The target is an ArsR family transcriptional regulator from Pseudomonadota.

Target sequence: MQRHADEAVSVLKALGSSNRLMLVCQLLDGERAVGELAEALGLAQSVVSQHLSLLRRDGLVTGRRDGQSIYYAISDDRVHALMARLFELYCTDD

Starting minibinder sequence: SESLLELLEEFVKEGEKKFSKDAKKSAKKLLKAIKKLEKGEDVSESEAYNTAESLFFDAFGNDYDDAALAFEIRFYKKLGEKLNEVKRRRAQ

In silico complex, binder last:
């Protein structure tokens, strides 16, 4: 019981930053490199790289090497489902 | 007061024997870029961050401790500060 609550709280804390929330949102449809994420959000790459490191440590995203680039994806189906629901509630035009 | 170059050189020295071939290539490329920045020369920001990301991913992977996280954040902040400093000097 408490272990499940601690996991949920950890995810909520990791997503409790506007920048981190938006980054995870950008990954709903597939993997992206740091430069793509920075461009999509209008953020400095320094900011994006720092938040991706935090998301990696907390287990919300994983990286895949492709040559000289790392592509990030959501690593946890529960995080994907939560983020998809948040996107539906807050980011739809309808 | 550790410089960006000193920080990277120490990291590379400590990990060099365990780096993959791709990581060694990334380390050499990143060292070249940081040395240029130290001389006041401009470098591609996206290239520098991509190279650093590749190096640290090989060194730390996806499951790493708080010390690795702190190092990455410190490095990215210093890199950003140095890039801005060089950009400001060139605008003079």
């Amino acid at each position: 019981m408490q272990r499940h609550a601690d996991e949920a709280v950890s995810v909520l804390k990791a997503l409790g930053s506007s920048n981190r929330l938006m980054l995870v949102c950008q990954l709903l449809d597939g993997e992206r490199a740091v430069g793509e994420l920075a461009e999509a959000l209008g953020l400095a790459q320094s900011v994006v790289s720092q938040h991706l490191s935090l998301l990696r440590r907390d287990g919300l995203v994983t990286g895949r090497r492709d040559g000289q680039s790392i592509y990030y994806a959501i690593s946890d189906d529960r995080v994907h489902a939560l983020m998809a629901r948040l996107f539906e509630l807050y980011c739809t035009d309808d | 007061s550790e410089s960006l170059l000193e920080l990277l050189e120490e990291f590379v020295k400590e990990g060099e024997k365990k780096f993959s071939k791709d990581a060694k290539k990334s380390a050499k490329k990143l060292l070249k870029a940081i040395k240029k920045l130290e001389k006041g020369e401009d470098v591609s920001e996206s290239e520098a961050y991509n190279t650093a990301e590749s190096l640290f991913f090989d060194a730390f992977g996806n499951d790493y401790d708080d010390a690795a996280l702190a190092f990455e954040i410190r490095f990215y902040k210093k890199l950003g500060e140095k890039l801005n400093e060089v950009k400001r000097r060139r605008a003079q």

Every structure and outcome here reflects a computed prediction of the interface, not a laboratory measurement.

The first trial puts asparagine in place of the binder's Asp58 and alanine in place of Tyr64. Asp58 forms a salt bridge with target Arg65, while Tyr64, in a loop, lies against target Arg56 and Arg57 and hydrogen-bonds to the Ser53 backbone. The variant is a poorer predicted binder, so the starting design remains the running best. It cannot be placed reliably on the target, leaving the lost charge and the lost ring as possible causes.

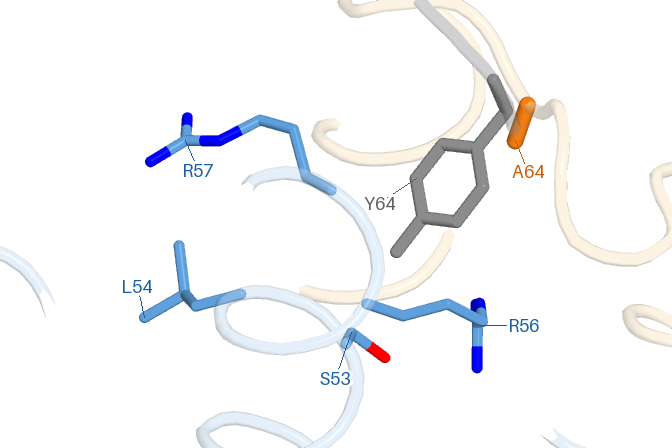
Alanine (orange) in place of Tyr64 (gray), with target Ser53, Leu54, Arg56 and Arg57 (blue). Only one of the repeated predictions is pictured each time, with dashes for its possible hydrogen bonds; the text counts only contacts that most of the models share.

Next come leucine in place of Asn50, which grazes target Val34 and Gln68, and glutamate in place of Asp66, which pairs with target Arg57. Predicted binding is about the same, and neither is kept. Leu50 meets target Ser69 and Glu66 preserves the salt bridge, while small gains and losses elsewhere may cancel.

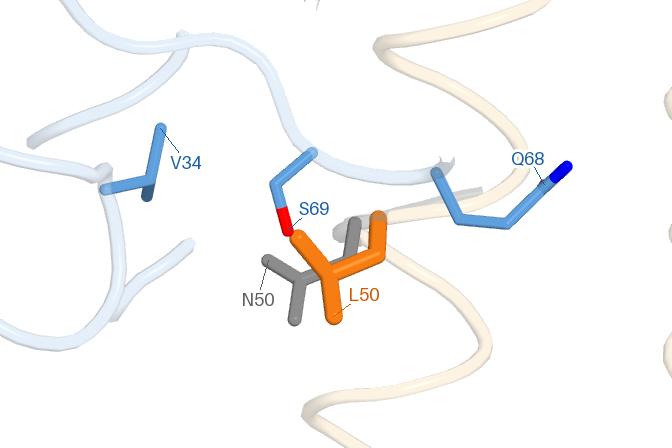
Leucine in place of Asn50, near target Val34, Gln68 and Ser69.

The third trial revisits those contacts, with lysine in place of Asn50 and glutamine in place of Asp66. Again the prediction is essentially unchanged, and the running best stands. Lys50 rests against target Gln68 and Ser69, and Gln66 hydrogen-bonds to target Arg57, suggesting that a negative charge at position 66 is dispensable.

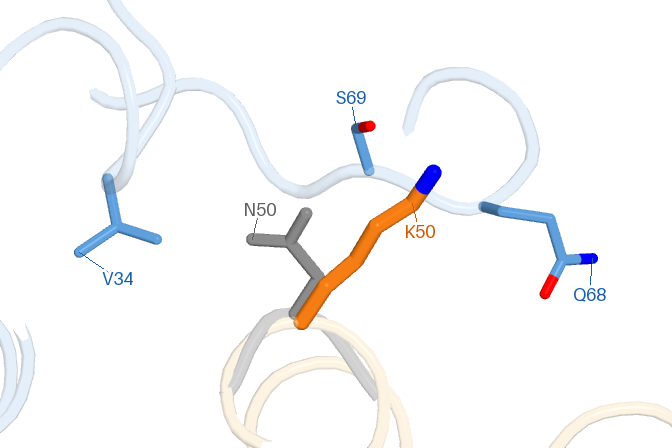
Lysine in place of Asn50, near target Val34, Gln68 and Ser69.

The fourth trial sets aspartate in place of both Asn62 and Tyr76. Asn62, in the loop, touches target Thr62 and bonds to the Gly63 backbone. Tyr76, on helix 4, covers target Ser49 and Gln50, and its backbone bonds to target Ser46. The result is a comparable predicted binder, which is not carried forward. Neither aspartate makes much contact, but new interactions may compensate, including a hydrogen bond from binder Asn50 to target Gln45.

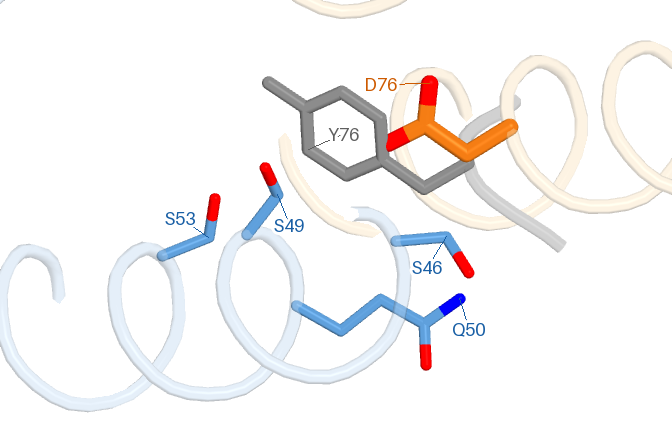
Aspartate in place of Tyr76, with target Ser46, Ser49, Gln50 and Ser53.

On helix 3, the fifth trial puts phenylalanine in place of Tyr49 and leucine in place of Ser54. Tyr49 leans on target Gln45 and Ser46, and Ser54 makes hydrogen bonds with target Arg65 and Gln68. This is a far better predicted binder and becomes the running best. Phe49 keeps the same neighbours, Leu54 nestles against target Arg65, Gln68 and Ile70, and binder Asp22 and Phe57 gain contact with that arginine. Leucine plausibly buries nonpolar surface that serine cannot cover, though removing the tyrosine hydroxyl may also contribute.

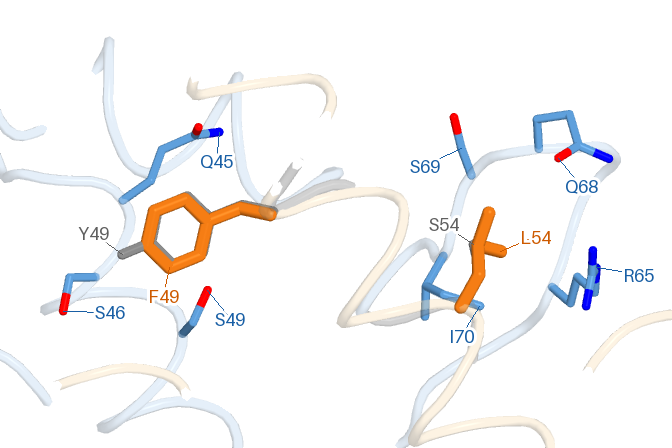
Leucine in place of Ser54 and phenylalanine in place of Tyr49, with target Gln45, Ser46, Arg65, Gln68 and Ile70.

The sixth trial tries glutamate in place of Tyr64, which now touches target Ser53 and Arg56, and asparagine in place of Tyr76, which touches target Ser46, Ser49 and Gln50. Together they give a poorer predicted binder and are dropped. Glu64 forms a salt bridge with target Arg56, but Asn76 only skims the surface. The new charge pair may not repay the loss of two rings at once.

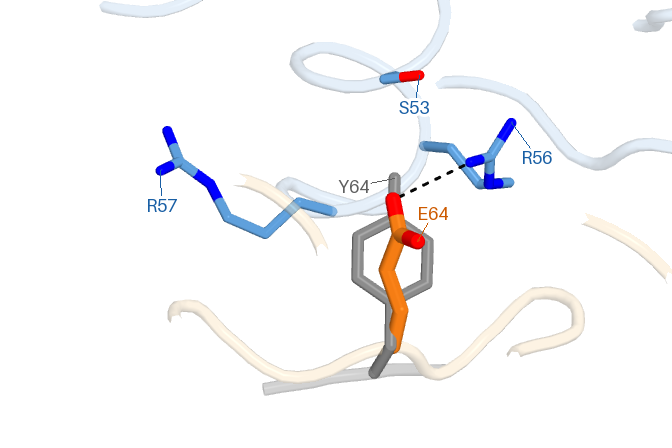
Glutamate in place of Tyr64, beside target Ser53, Arg56 and Arg57.

The seventh trial combines isoleucine in place of Ala33, a helix 2 residue with no lasting target contact, and proline in place of Tyr64, beside target Ser53 and Arg56. A better predicted binder results, and both replacements join the running best. Pro64 touches target Arg57, while Ile33 stays off the interface. Proline may stiffen the loop, or isoleucine may firm up the binder's fold; the trial cannot separate the two.

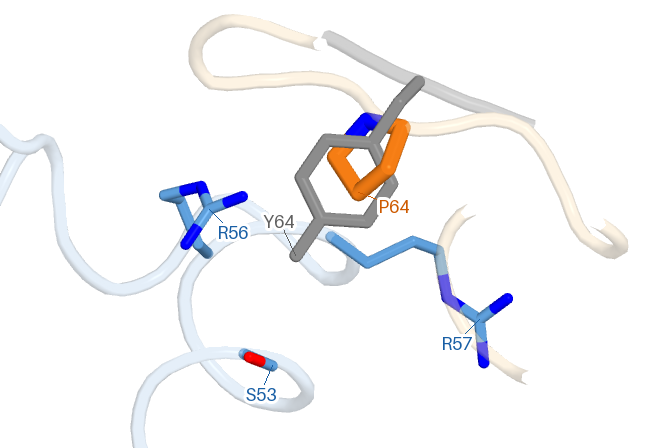
Proline in place of Tyr64, beside target Ser53, Arg56 and Arg57.

In the eighth trial, tyrosine goes in place of Gly80, a helix 4 residue just within reach of target Ser46. The variant is a far poorer predicted binder and is set aside. Tyr80 contacts target Ala44 and Ser46, but binder Glu53 loses its hold on target Ile70 and Tyr72, bonding to target Ser49 instead. The added bulk probably shifts how the binder sits, so a local gain can carry a cost elsewhere.

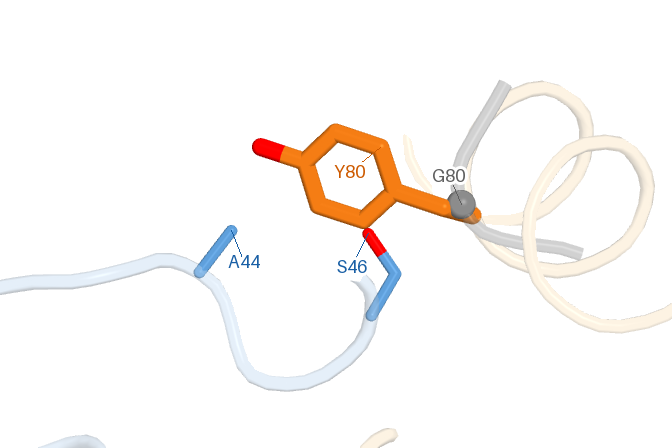
Tyrosine in place of Gly80, with target Ala44 and Ser46.

The ninth trial puts alanine in place of both Asp22, a salt-bridge partner of target Arg65, and Tyr76, which lies over target Ser49 and Gln50. The running best stays, as this is a poorer predicted binder. Both alanines make only faint contact. Since an earlier variant tolerates losing Tyr76, the missing salt bridge is a reasonable suspect, although it is not tested alone.

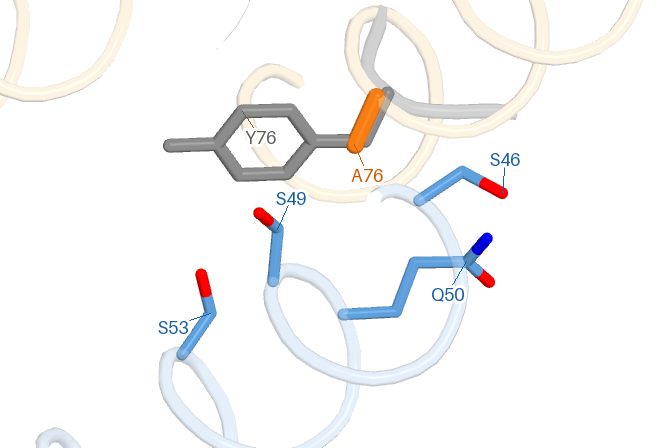
Alanine in place of Tyr76, with target Ser46, Ser49, Gln50 and Ser53.

The tenth trial makes a single replacement, glutamate in place of Asp66, the partner of target Arg57. Predicted binding holds level, and aspartate is retained. Here Glu66 has no persistent contact with the target, further evidence that this salt bridge contributes little.

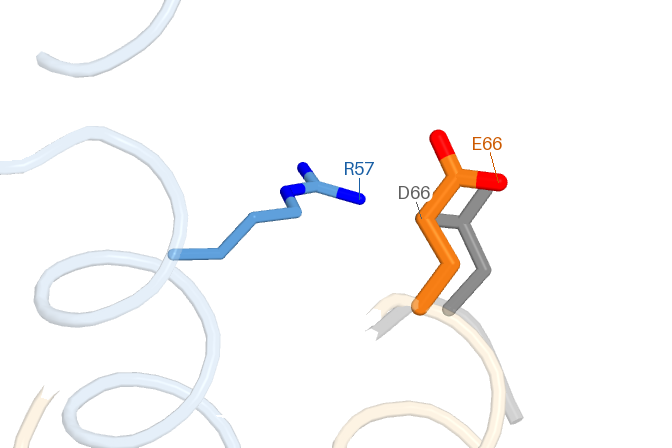
Glutamate in place of Asp66, with target Arg57.

The eleventh trial introduces glutamine in place of binder Leu54, which contacts target Arg65, Gln68, Ser69 and Ile70, and tyrosine in place of Asp58, which pairs with target Arg65. The pair makes a poorer predicted binder and is not kept. Gln54 hydrogen-bonds to the backbone of target Gly67 and Gln68, and Tyr58 to target Arg65. These bonds may be an inadequate exchange for a nonpolar side chain and a salt bridge.

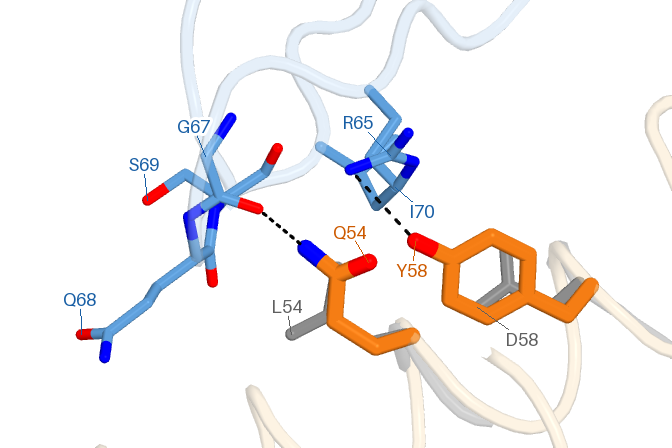
Glutamine in place of Leu54 and tyrosine in place of Asp58, with target Arg65, Gly67, Gln68, Ser69 and Ile70.

The twelfth trial has tyrosine in place of Phe49, beside target Gln45 and Ser46, and leucine in place of Glu53, which touches target Ile70 and hydrogen-bonds to target Tyr72. This design is a far poorer predicted binder and is discarded. Tyr49 keeps the same neighbours, while Leu53 meets target Val34 and Ile70 but cannot bond to Tyr72. That lost bond, the restored hydroxyl, or both could be responsible.

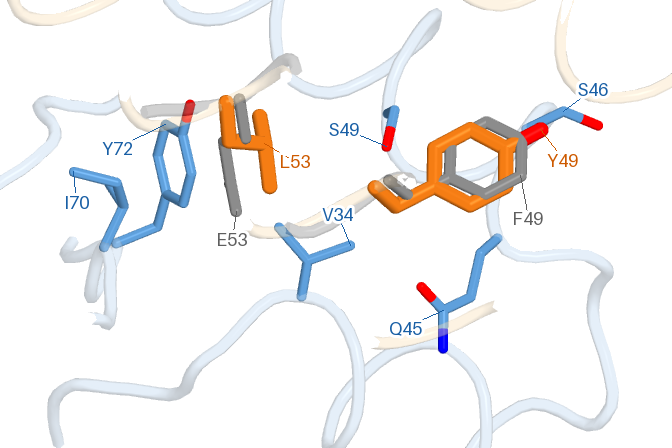
Leucine in place of Glu53 and tyrosine in place of Phe49, with target Val34, Gln45, Ser46, Ile70 and Tyr72.

The thirteenth trial again puts tyrosine in place of Phe49, now with asparagine in place of Tyr76. The outgoing rings lie along the target helix bearing Gln45, Ser46, Ser49 and Gln50. The outcome is a far poorer predicted binder, leaving the running best unchanged. Asn76 hardly reaches that helix, while Tyr49 still meets target Gln45 and Ser46. Two large setbacks sharing Tyr49 hint that its hydroxyl is unwelcome, though the contacts do not show why.

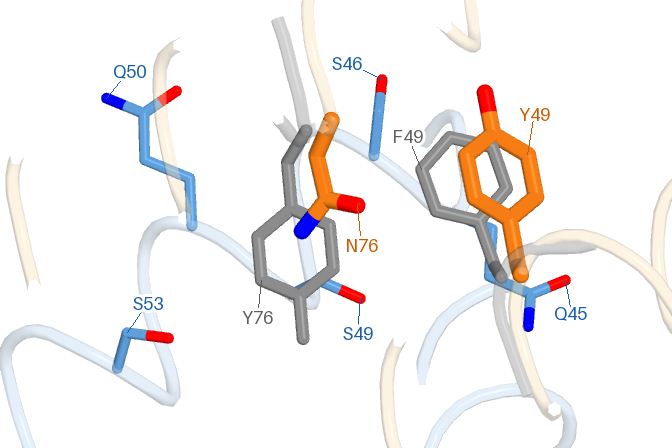
Tyrosine in place of Phe49 and asparagine in place of Tyr76, with target Gln45, Ser46, Ser49 and Gln50.

The fourteenth trial uses aspartate in place of Phe57, which spans target Gly63, Arg65 and Ile70, and histidine in place of Gly80, near target Ser46. These yield a far poorer predicted binder, and neither is retained. Asp57 holds on to only target Ile70, His80 presses against target Ser46, and binder Asn62 loses its bond to target Gly63. Lost aromatic cover over the target's strands and crowding at position 80 are both plausible causes.

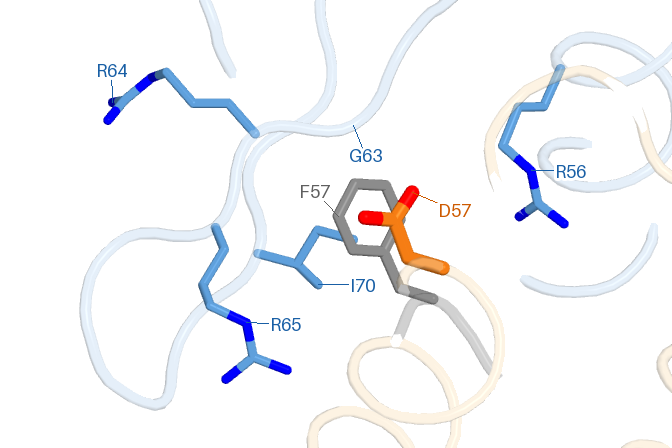
Aspartate in place of Phe57, with target Arg56, Gly63, Arg65 and Ile70.

The fifteenth trial puts threonine in place of Leu69, which sits on helix 4 against target Ser53, Leu54 and Arg57. It is a better predicted binder and takes over as the running best. Thr69 touches the same residues, and binder Pro64 now also reaches target Arg56. A smaller side chain may let the loop settle closer, though the contacts change too little to be sure.

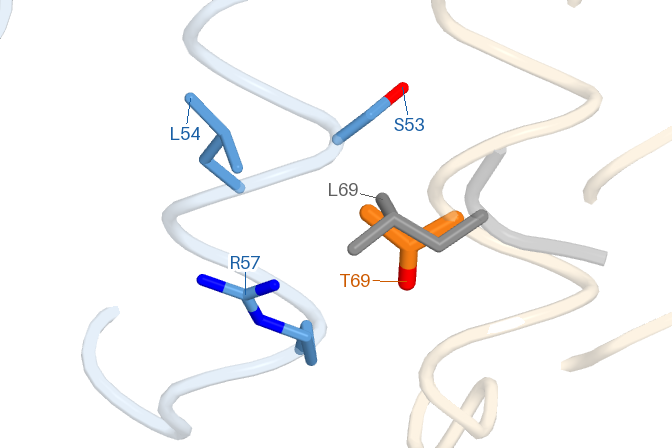
Threonine in place of Leu69, with target Ser53, Leu54 and Arg57.

The sixteenth trial reverses a charge, with lysine in place of Glu53, which touches target Val34 and Ile70 and bonds to target Tyr72. The replacement gives a poorer predicted binder and is dropped. Lys53 bonds to target Ser49 instead, while the binder loses Asp22's salt bridge to target Arg65 and hydrogen bonds to target Arg56 and Gln68. As with leucine here, the Tyr72 bond is gone, and a positive charge may also suit this arginine-rich surface badly.

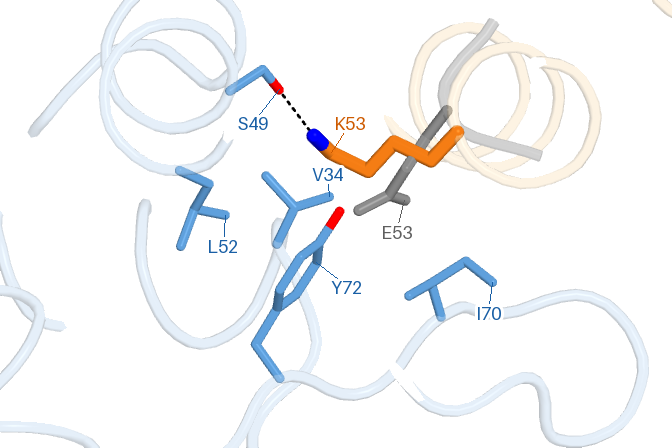
Lysine in place of Glu53, with target Val34, Ser49, Ile70 and Tyr72.

The best design overall comes from the fifteenth trial and carries Ile33, Phe49, Leu54, Pro64 and Thr69. It is a far better predicted binder than the start, with a confidently modelled interface.

Final sequence: SESLLELLEEFVKEGEKKFSKDAKKSAKKLLKIIKKLEKGEDVSESEAFNTAELLFFDAFGNDPDDAATAFEIRFYKKLGEKLNEVKRRRAQ

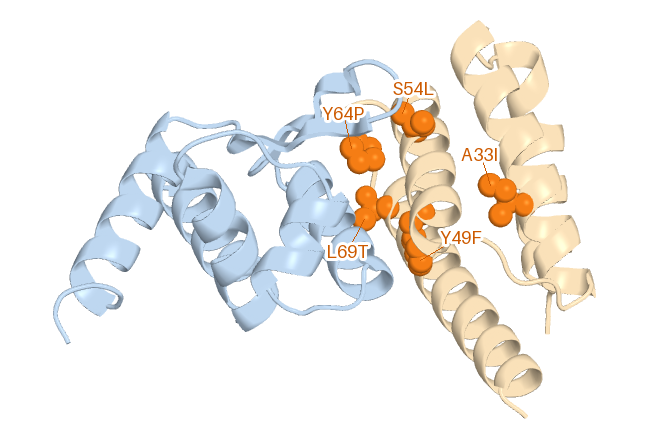
The final complex, with the target in pale blue, the binder in pale orange and side chains that differ from the start as orange spheres.

Against this target, the predictions favor nonpolar cover over its Arg65 and Ile70, supplied by binder Leu54 and Phe57, with the acidic Asp22 and Asp58 pairing with that arginine. They also favor binder Glu53 bonded to target Tyr72, and phenylalanine at position 49 beside target Gln45 and Ser46. Near target Arg56 and Arg57, they prefer compact threonine at binder position 69 and accept proline at 64. Much of this rests on paired replacements, so individual credit is tentative.

Binder positions 50 and 66 tolerate the alternatives tried, while Tyr76 seems worth keeping, although one variant does without it at no net cost. The predictions argue against bulk at position 80, lysine at 53, and trading the binder's nonpolar and acidic contacts around target Arg65 for extra hydrogen bonds.